Designing a minibinder against the DUF1499 domain-containing protein from Gammaproteobacteria

F82 is the residue to look at first on this target. It is a large, greasy aromatic side chain in a loop, with arginines close by in the sequence (R80 and R83) and I81 and F84 alongside. A second loop, Y108 to L111, completes most of the site, with A113 just beyond it. A binder here has to cover oily surface while living with a good deal of positive charge. Everything below, structures and outcomes alike, was computed by a model that scored the interface; nothing was measured in a lab.

Target sequence: MLCGGAAAGSLPDCPNTPNCVSSQASDPARMVDPLSGGDDQETALQRLQTLLNDLPRVEWQAVATSHGPVNKVEAQFRSRIFRFVDDVTFLIEENGTIQVRSASRIGYSDLGANRSRVDMLRQRLQDAPNQALK

The starting binder is an 83-residue helical minibinder. In its model, L32, M35, I77, L80 and Y81 covered F82, while A39, L58 and V83 sat against I81. E42 paired with R83, and D48 and E51 paired with R80. W11 and H82 lay on L111, and the G15–P17 loop met S109. Each mutant below was built on the current lead, which at the outset was this design.

Starting binder sequence: QSSVEVGREKWVQNGGPPFESDEEFKAYMDELFRMAMRALREMEEEGDEEEEEVYELLYRLKRAHAAGDYDAMVDIIVKLYHV

The first mutant combined N14M in helix 1 with I77Y in helix 4. Its predicted binding was about level with the start, so the start remained the current lead. M14 made only slight contact with the target's L111, as N14 had, and Y77 still covered F82. That probably explains the small effect: one oily contact was exchanged for another.

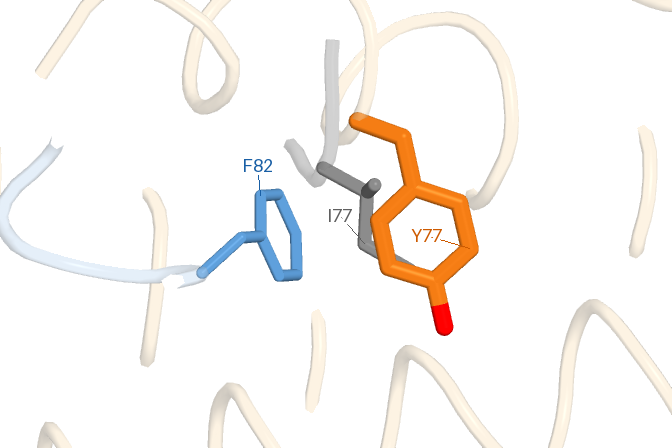
Close-up of I77Y beside the target's F82, with the old side chain in gray, the new one in orange and target residues in blue. Here and below, any dashes link polar atoms that lie close in one sampled model; the text counts only contacts that most of the models share.

Next came G16P in the loop after helix 1, together with Y81H in helix 4. Computed binding stayed about the same, and the lead did not change. The binder shifted in its modelled pose. Y81 had covered F82, F84, D110 and L111, whereas H81 lay on F84 and A113 and hydrogen-bonded to D86. G15 and H82 lost their hydrogen bonds, but Y28 gained one to the backbone of S109. The new contacts may have offset the lost ones.

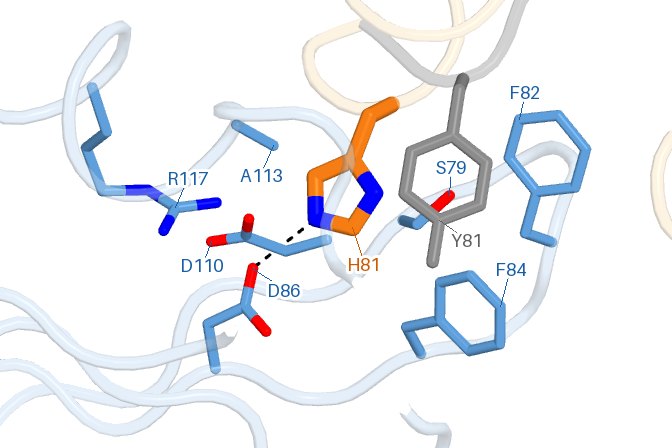
Close-up of Y81H with the target's F82, F84, D86, D110 and A113 among the residues drawn.

The third mutant paired M43E in helix 2 with Y81K. It was a poorer predicted binder and was dropped. E43 only grazed R80, where M43 had rested against it, and D48 lost its salt bridge to the same arginine. K81 kept F84 and L111 but gave up F82 and D110. Swapping an aromatic ring for a charged chain over oily residues is a likely part of the problem, though the two mutations were not separated.

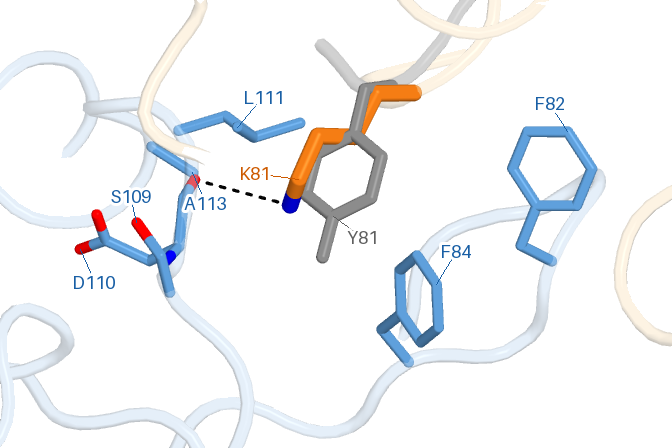
Close-up of Y81K with the target's F82, F84, D110 and L111 among the residues drawn.

L32G and E51K were then tried together, the first in helix 2 and the second in a loop. The predicted effect was neutral, and the starting design was kept. That is surprising on paper: G32 has no side chain to cover F82, and K51 lost the salt bridge E51 had made with R80. E50 did form a new salt bridge with R80, which may have made up for part of the loss. The contacts do not account for the rest.

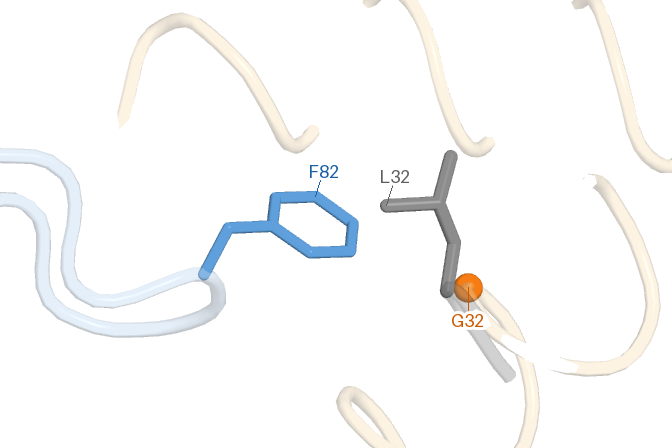
Close-up of L32G beside the target's F82.

Y81W was tested alone. The predicted effect was positive, and this mutant became the current lead. W81 covered the same four target residues as Y81 (F82, F84, D110 and L111), and its side chain added a hydrogen bond to the backbone of D110. A larger aromatic that still carries a polar group plausibly suits a spot where oily side chains meet exposed backbone.

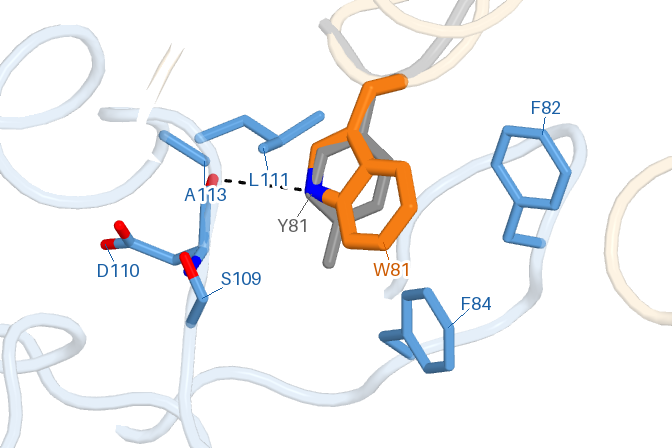
Close-up of Y81W with the target's F82, F84, D110 and L111 among the residues drawn.

On that lead, V83I changed the binder's C-terminal residue. It ranked about the same, and the lead stayed as it was. I83 kept V83's contacts with R80 and I81, and its backbone picked up hydrogen bonds to R57 and R80. Both side chains are oily and differ little in size, so a small effect is reasonable, but the extra hydrogen bonds brought no clear predicted gain.

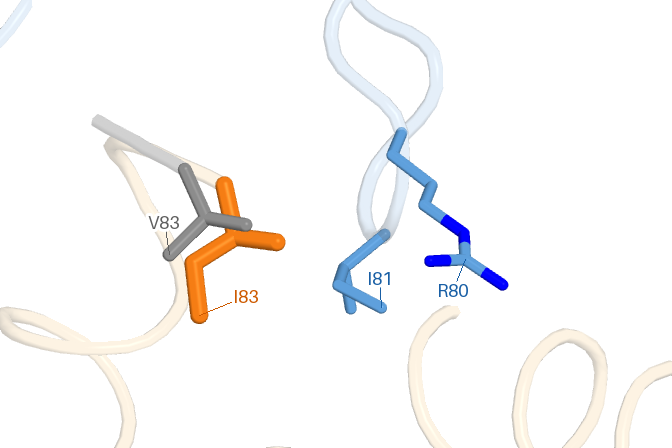
Close-up of V83I beside the target's R80 and I81.

G15T and W81V were introduced together. Computed binding went down, so neither was carried forward. T15 kept the backbone hydrogen bond to S109 and added one from its side chain to the backbone of L111. V81 touched F82, L111 and A113 but lost F84 and D110, including the hydrogen bond. The smaller, nonpolar side chain at 81 is the likelier cause, although the pairing leaves room for doubt.

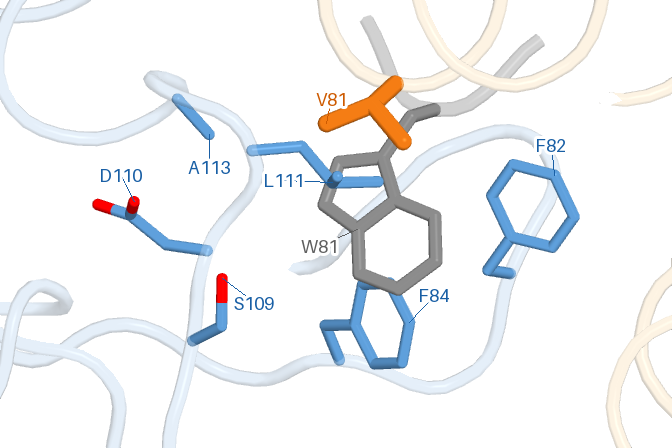
Close-up of W81V with the target's F82, F84, D110, L111 and A113 among the residues drawn.

The following mutant carried L32A and L80N, on helices 2 and 4. It ranked far worse and was rejected. The model gave no trustworthy placement for this binder, so its contacts can't be read. In the lead, L32 covered F82, and L80 covered both I81 and F82. Shrinking one oily side chain and making the other polar probably weakened the greasy core of the interface.

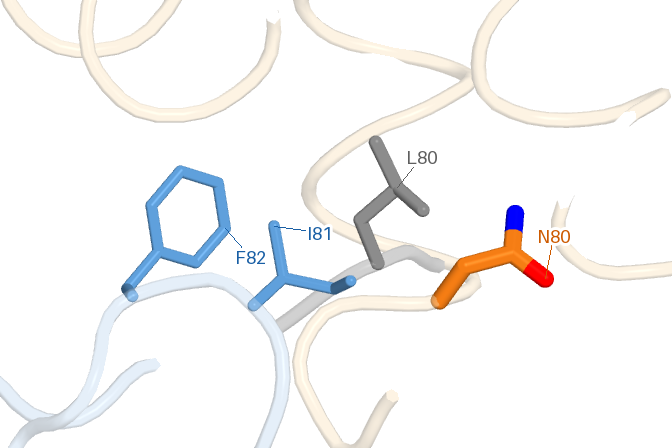
Close-up of L80N, laid onto the earlier design's pose, with the target's I81 and F82.

L32E was next combined with A39E, both in helix 2. This was a far poorer predicted binder, and the lead held. Again the model could not settle on a reliable pose. L32 had sat on F82 and A39 on I81, so the likely trouble is that two negative charges were placed against oily residues. The arginines nearby evidently did not rescue the pair.

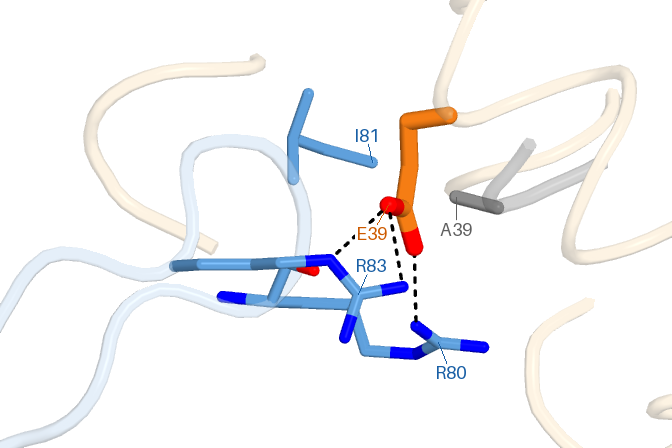
Close-up of A39E with the target's R80, I81 and R83.

G16N and L80Y made up the next mutant. The predicted effect was strongly negative, and both were discarded. Y80 only brushed F82, where L80 had covered I81 and F82, and the whole binder shifted. W11 lost L111, and G15 and P17 lost S109. New contacts from L32 to F84 and from L61 to F82 did not compensate. The bulkier tyrosine may not have fitted in leucine's place, but N16 could also have contributed.

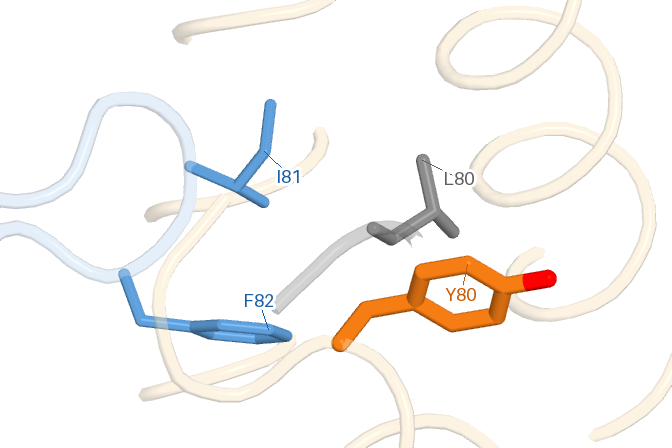
Close-up of L80Y beside the target's I81 and F82.

W81N was tried by itself. Computed binding fell sharply, and W81 was retained. N81 still touched F82 and L111 but lost F84, D110 and the hydrogen bond to the D110 backbone. Asparagine is polar but small and not aromatic, so it probably leaves too much oily surface uncovered.

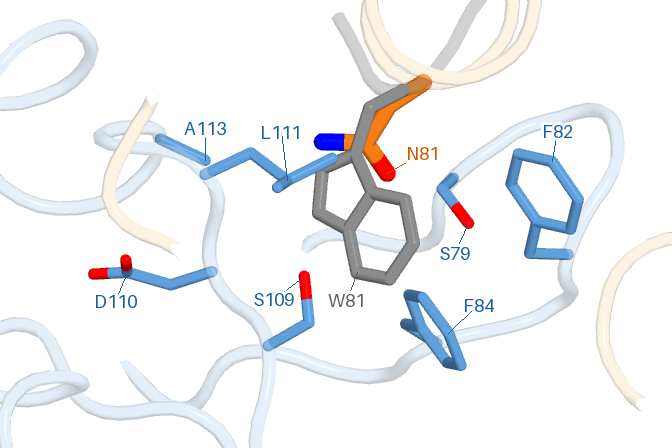
Close-up of W81N with the target's F82, F84, D110 and L111 among the residues drawn.

N14A in helix 1 was then paired with P17Q in the neighboring loop. This mutant ranked better and became the current lead. A14 made the same slight contact with L111 as N14. Q17 rested on Y108 and hydrogen-bonded to S109 through both its backbone and its side chain, whereas P17 had only packed against S109. The polar side chain is a plausible source of the gain, but the two mutations were never tested apart.

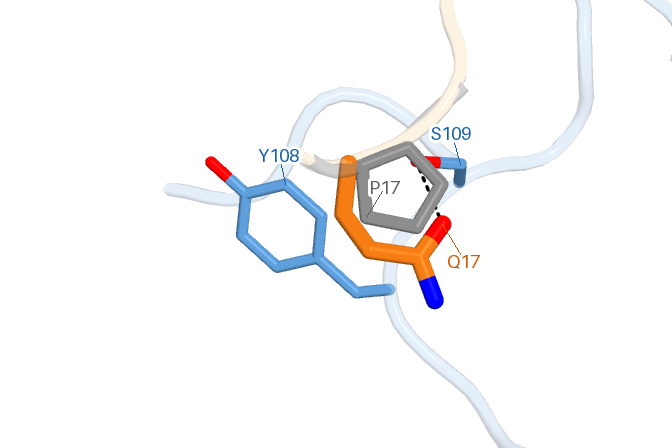
Close-up of P17Q beside the target's Y108 and S109.

M35F in helix 2 and L58E in helix 3 followed. Predicted binding was worse, and the lead stood. F35 kept F82 but traded F84 for R83, and E58 lost L58's contact with I81. A36 and L40 moved onto F82 and I81, while L80 let go of F82. Putting a charge where an oily side chain had met I81 probably hurt; the share due to F35 is unknown.

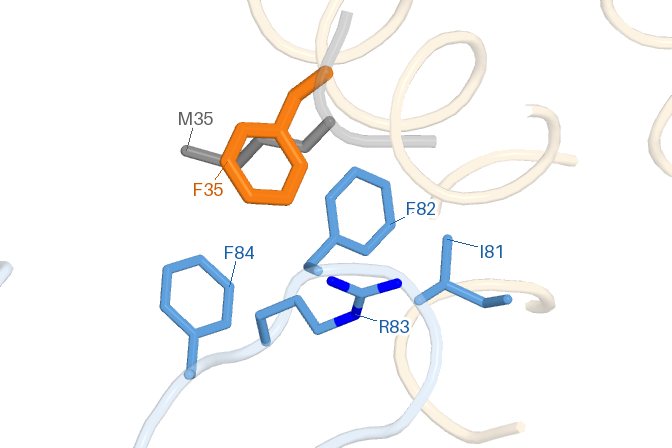
Close-up of M35F with the target's I81, F82, R83 and F84.

A14H was a single mutation in helix 1. It made no real difference to computed binding, and A14 was kept. H14, like A14, barely reached L111, so the side chain at this edge position seems to matter little.

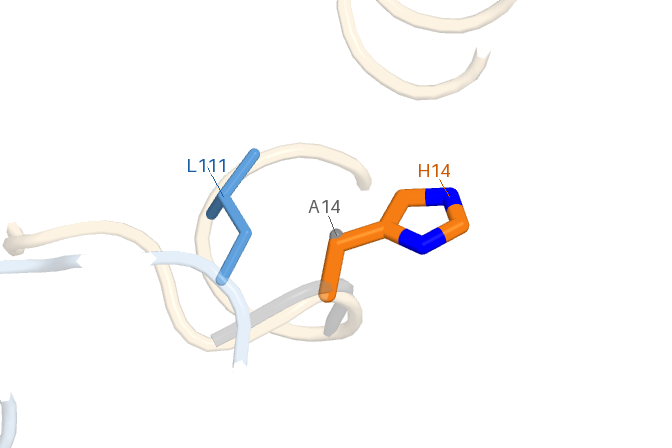
Close-up of A14H beside the target's L111.

W81F, also single, kept an aromatic ring at position 81. It nevertheless ranked far worse and was set aside. F81 still covered F82, F84 and L111, but contact with D110 was gone, along with the hydrogen bond to its backbone. Q17 also lost its hydrogen bonds to S109, and H82 came off L111. Phenylalanine's lack of a polar group is a reasonable explanation.

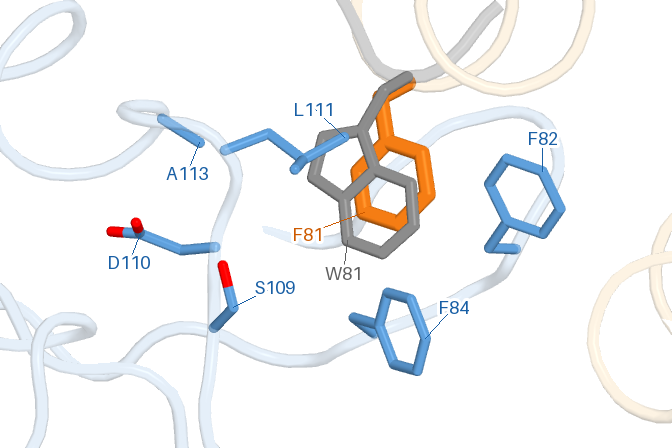
Close-up of W81F with the target's F82, F84, D110 and L111 among the residues drawn.

A36I and V78S were made together, in helices 2 and 4. The result was a much poorer predicted binder, and the lead was unchanged. I36 actually gained contact with I81 and F82, while S78, like V78, scarcely met L111. Elsewhere, E51 lost R80 and Q17 lost its side-chain hydrogen bond to S109. The larger isoleucine may have pushed neighboring contacts out of place, though V78S could share the blame.

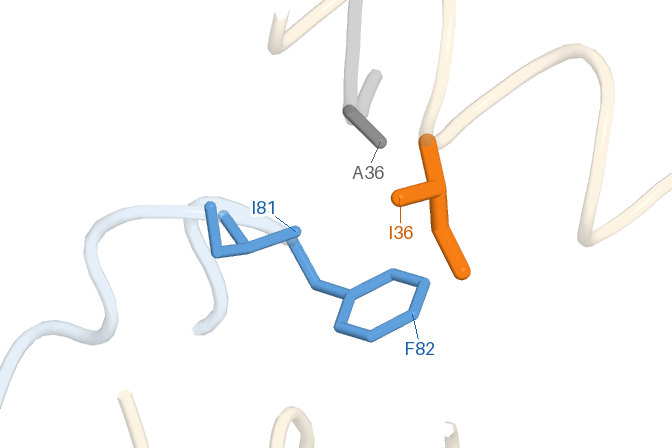
Close-up of A36I beside the target's I81 and F82.

I77E was tested alone in helix 4. The predicted effect was negative, and I77 stayed. E77 still lay against F82, so the list of contacts hardly changed; what changed was the chemistry. A charged side chain is likely a poor partner for an oily ring.

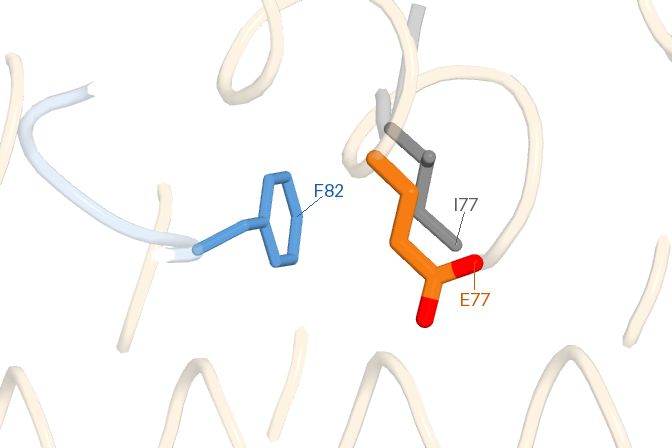
Close-up of I77E beside the target's F82.

W11D in helix 1 was combined with A36R in helix 2. Computed binding dropped steeply, and neither was kept. D11 lost W11's contact with L111, R36 lay on F82, and the binder shifted. Q17 lost Y108 and its backbone hydrogen bond to S109, while F19 and Y28 took up new contacts on that loop. Losing a large oily side chain at 11 and adding positive charge near the target's arginines may both have hurt.

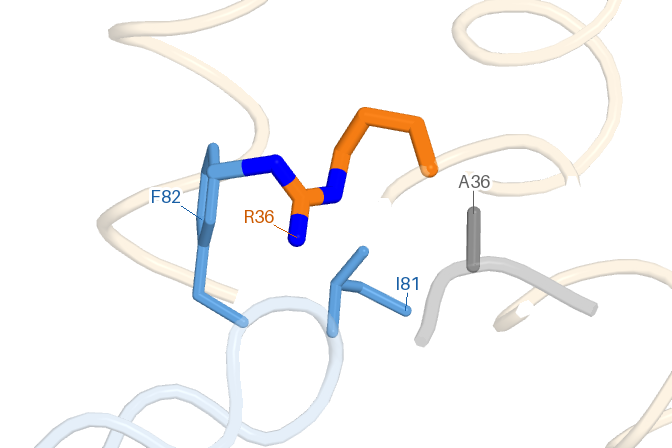
Close-up of A36R beside the target's I81 and F82.

The overall best is therefore the starting design with N14A, P17Q and Y81W, which ranked far better than the start in the computed comparison.

Final binder sequence: QSSVEVGREKWVQAGGQPFESDEEFKAYMDELFRMAMRALREMEEEGDEEEEEVYELLYRLKRAHAAGDYDAMVDIIVKLWHV

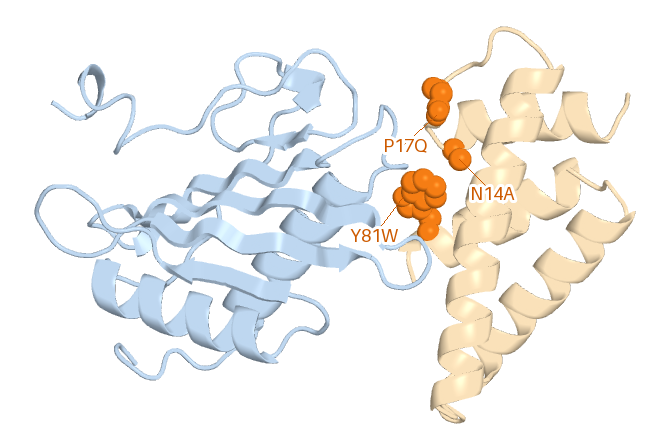
The whole final complex, with the target in pale blue, the binder in pale orange and the side chains that differ from the start as orange spheres.

What does this target want from a binder? The clearest lesson is at position 81, where the predictions favor tryptophan: a large aromatic that covers F82, F84 and L111 and also hydrogen-bonds to the D110 backbone. Tyrosine ranked lower, and phenylalanine and asparagine each failed badly alone. Around F82 and I81, the predictions favor oily side chains at 77 and 80, and probably at 39 and 58. Glutamate at 77 was harmful by itself; the evidence at the other three comes from paired mutations. L32 fits the same pattern, but glycine was tolerated there alongside E51K, so its importance is less certain. Position 36 seems best left as a small alanine, and W11 is worth keeping on L111, again with the caution that pairs demand. Near S109, a polar side chain such as Q17 looks favorable, while position 14 tolerates several side chains. Acidic residues suit R80 and R83, as E51 and E42 show in the final model, but they should face the arginines and not the oily patch.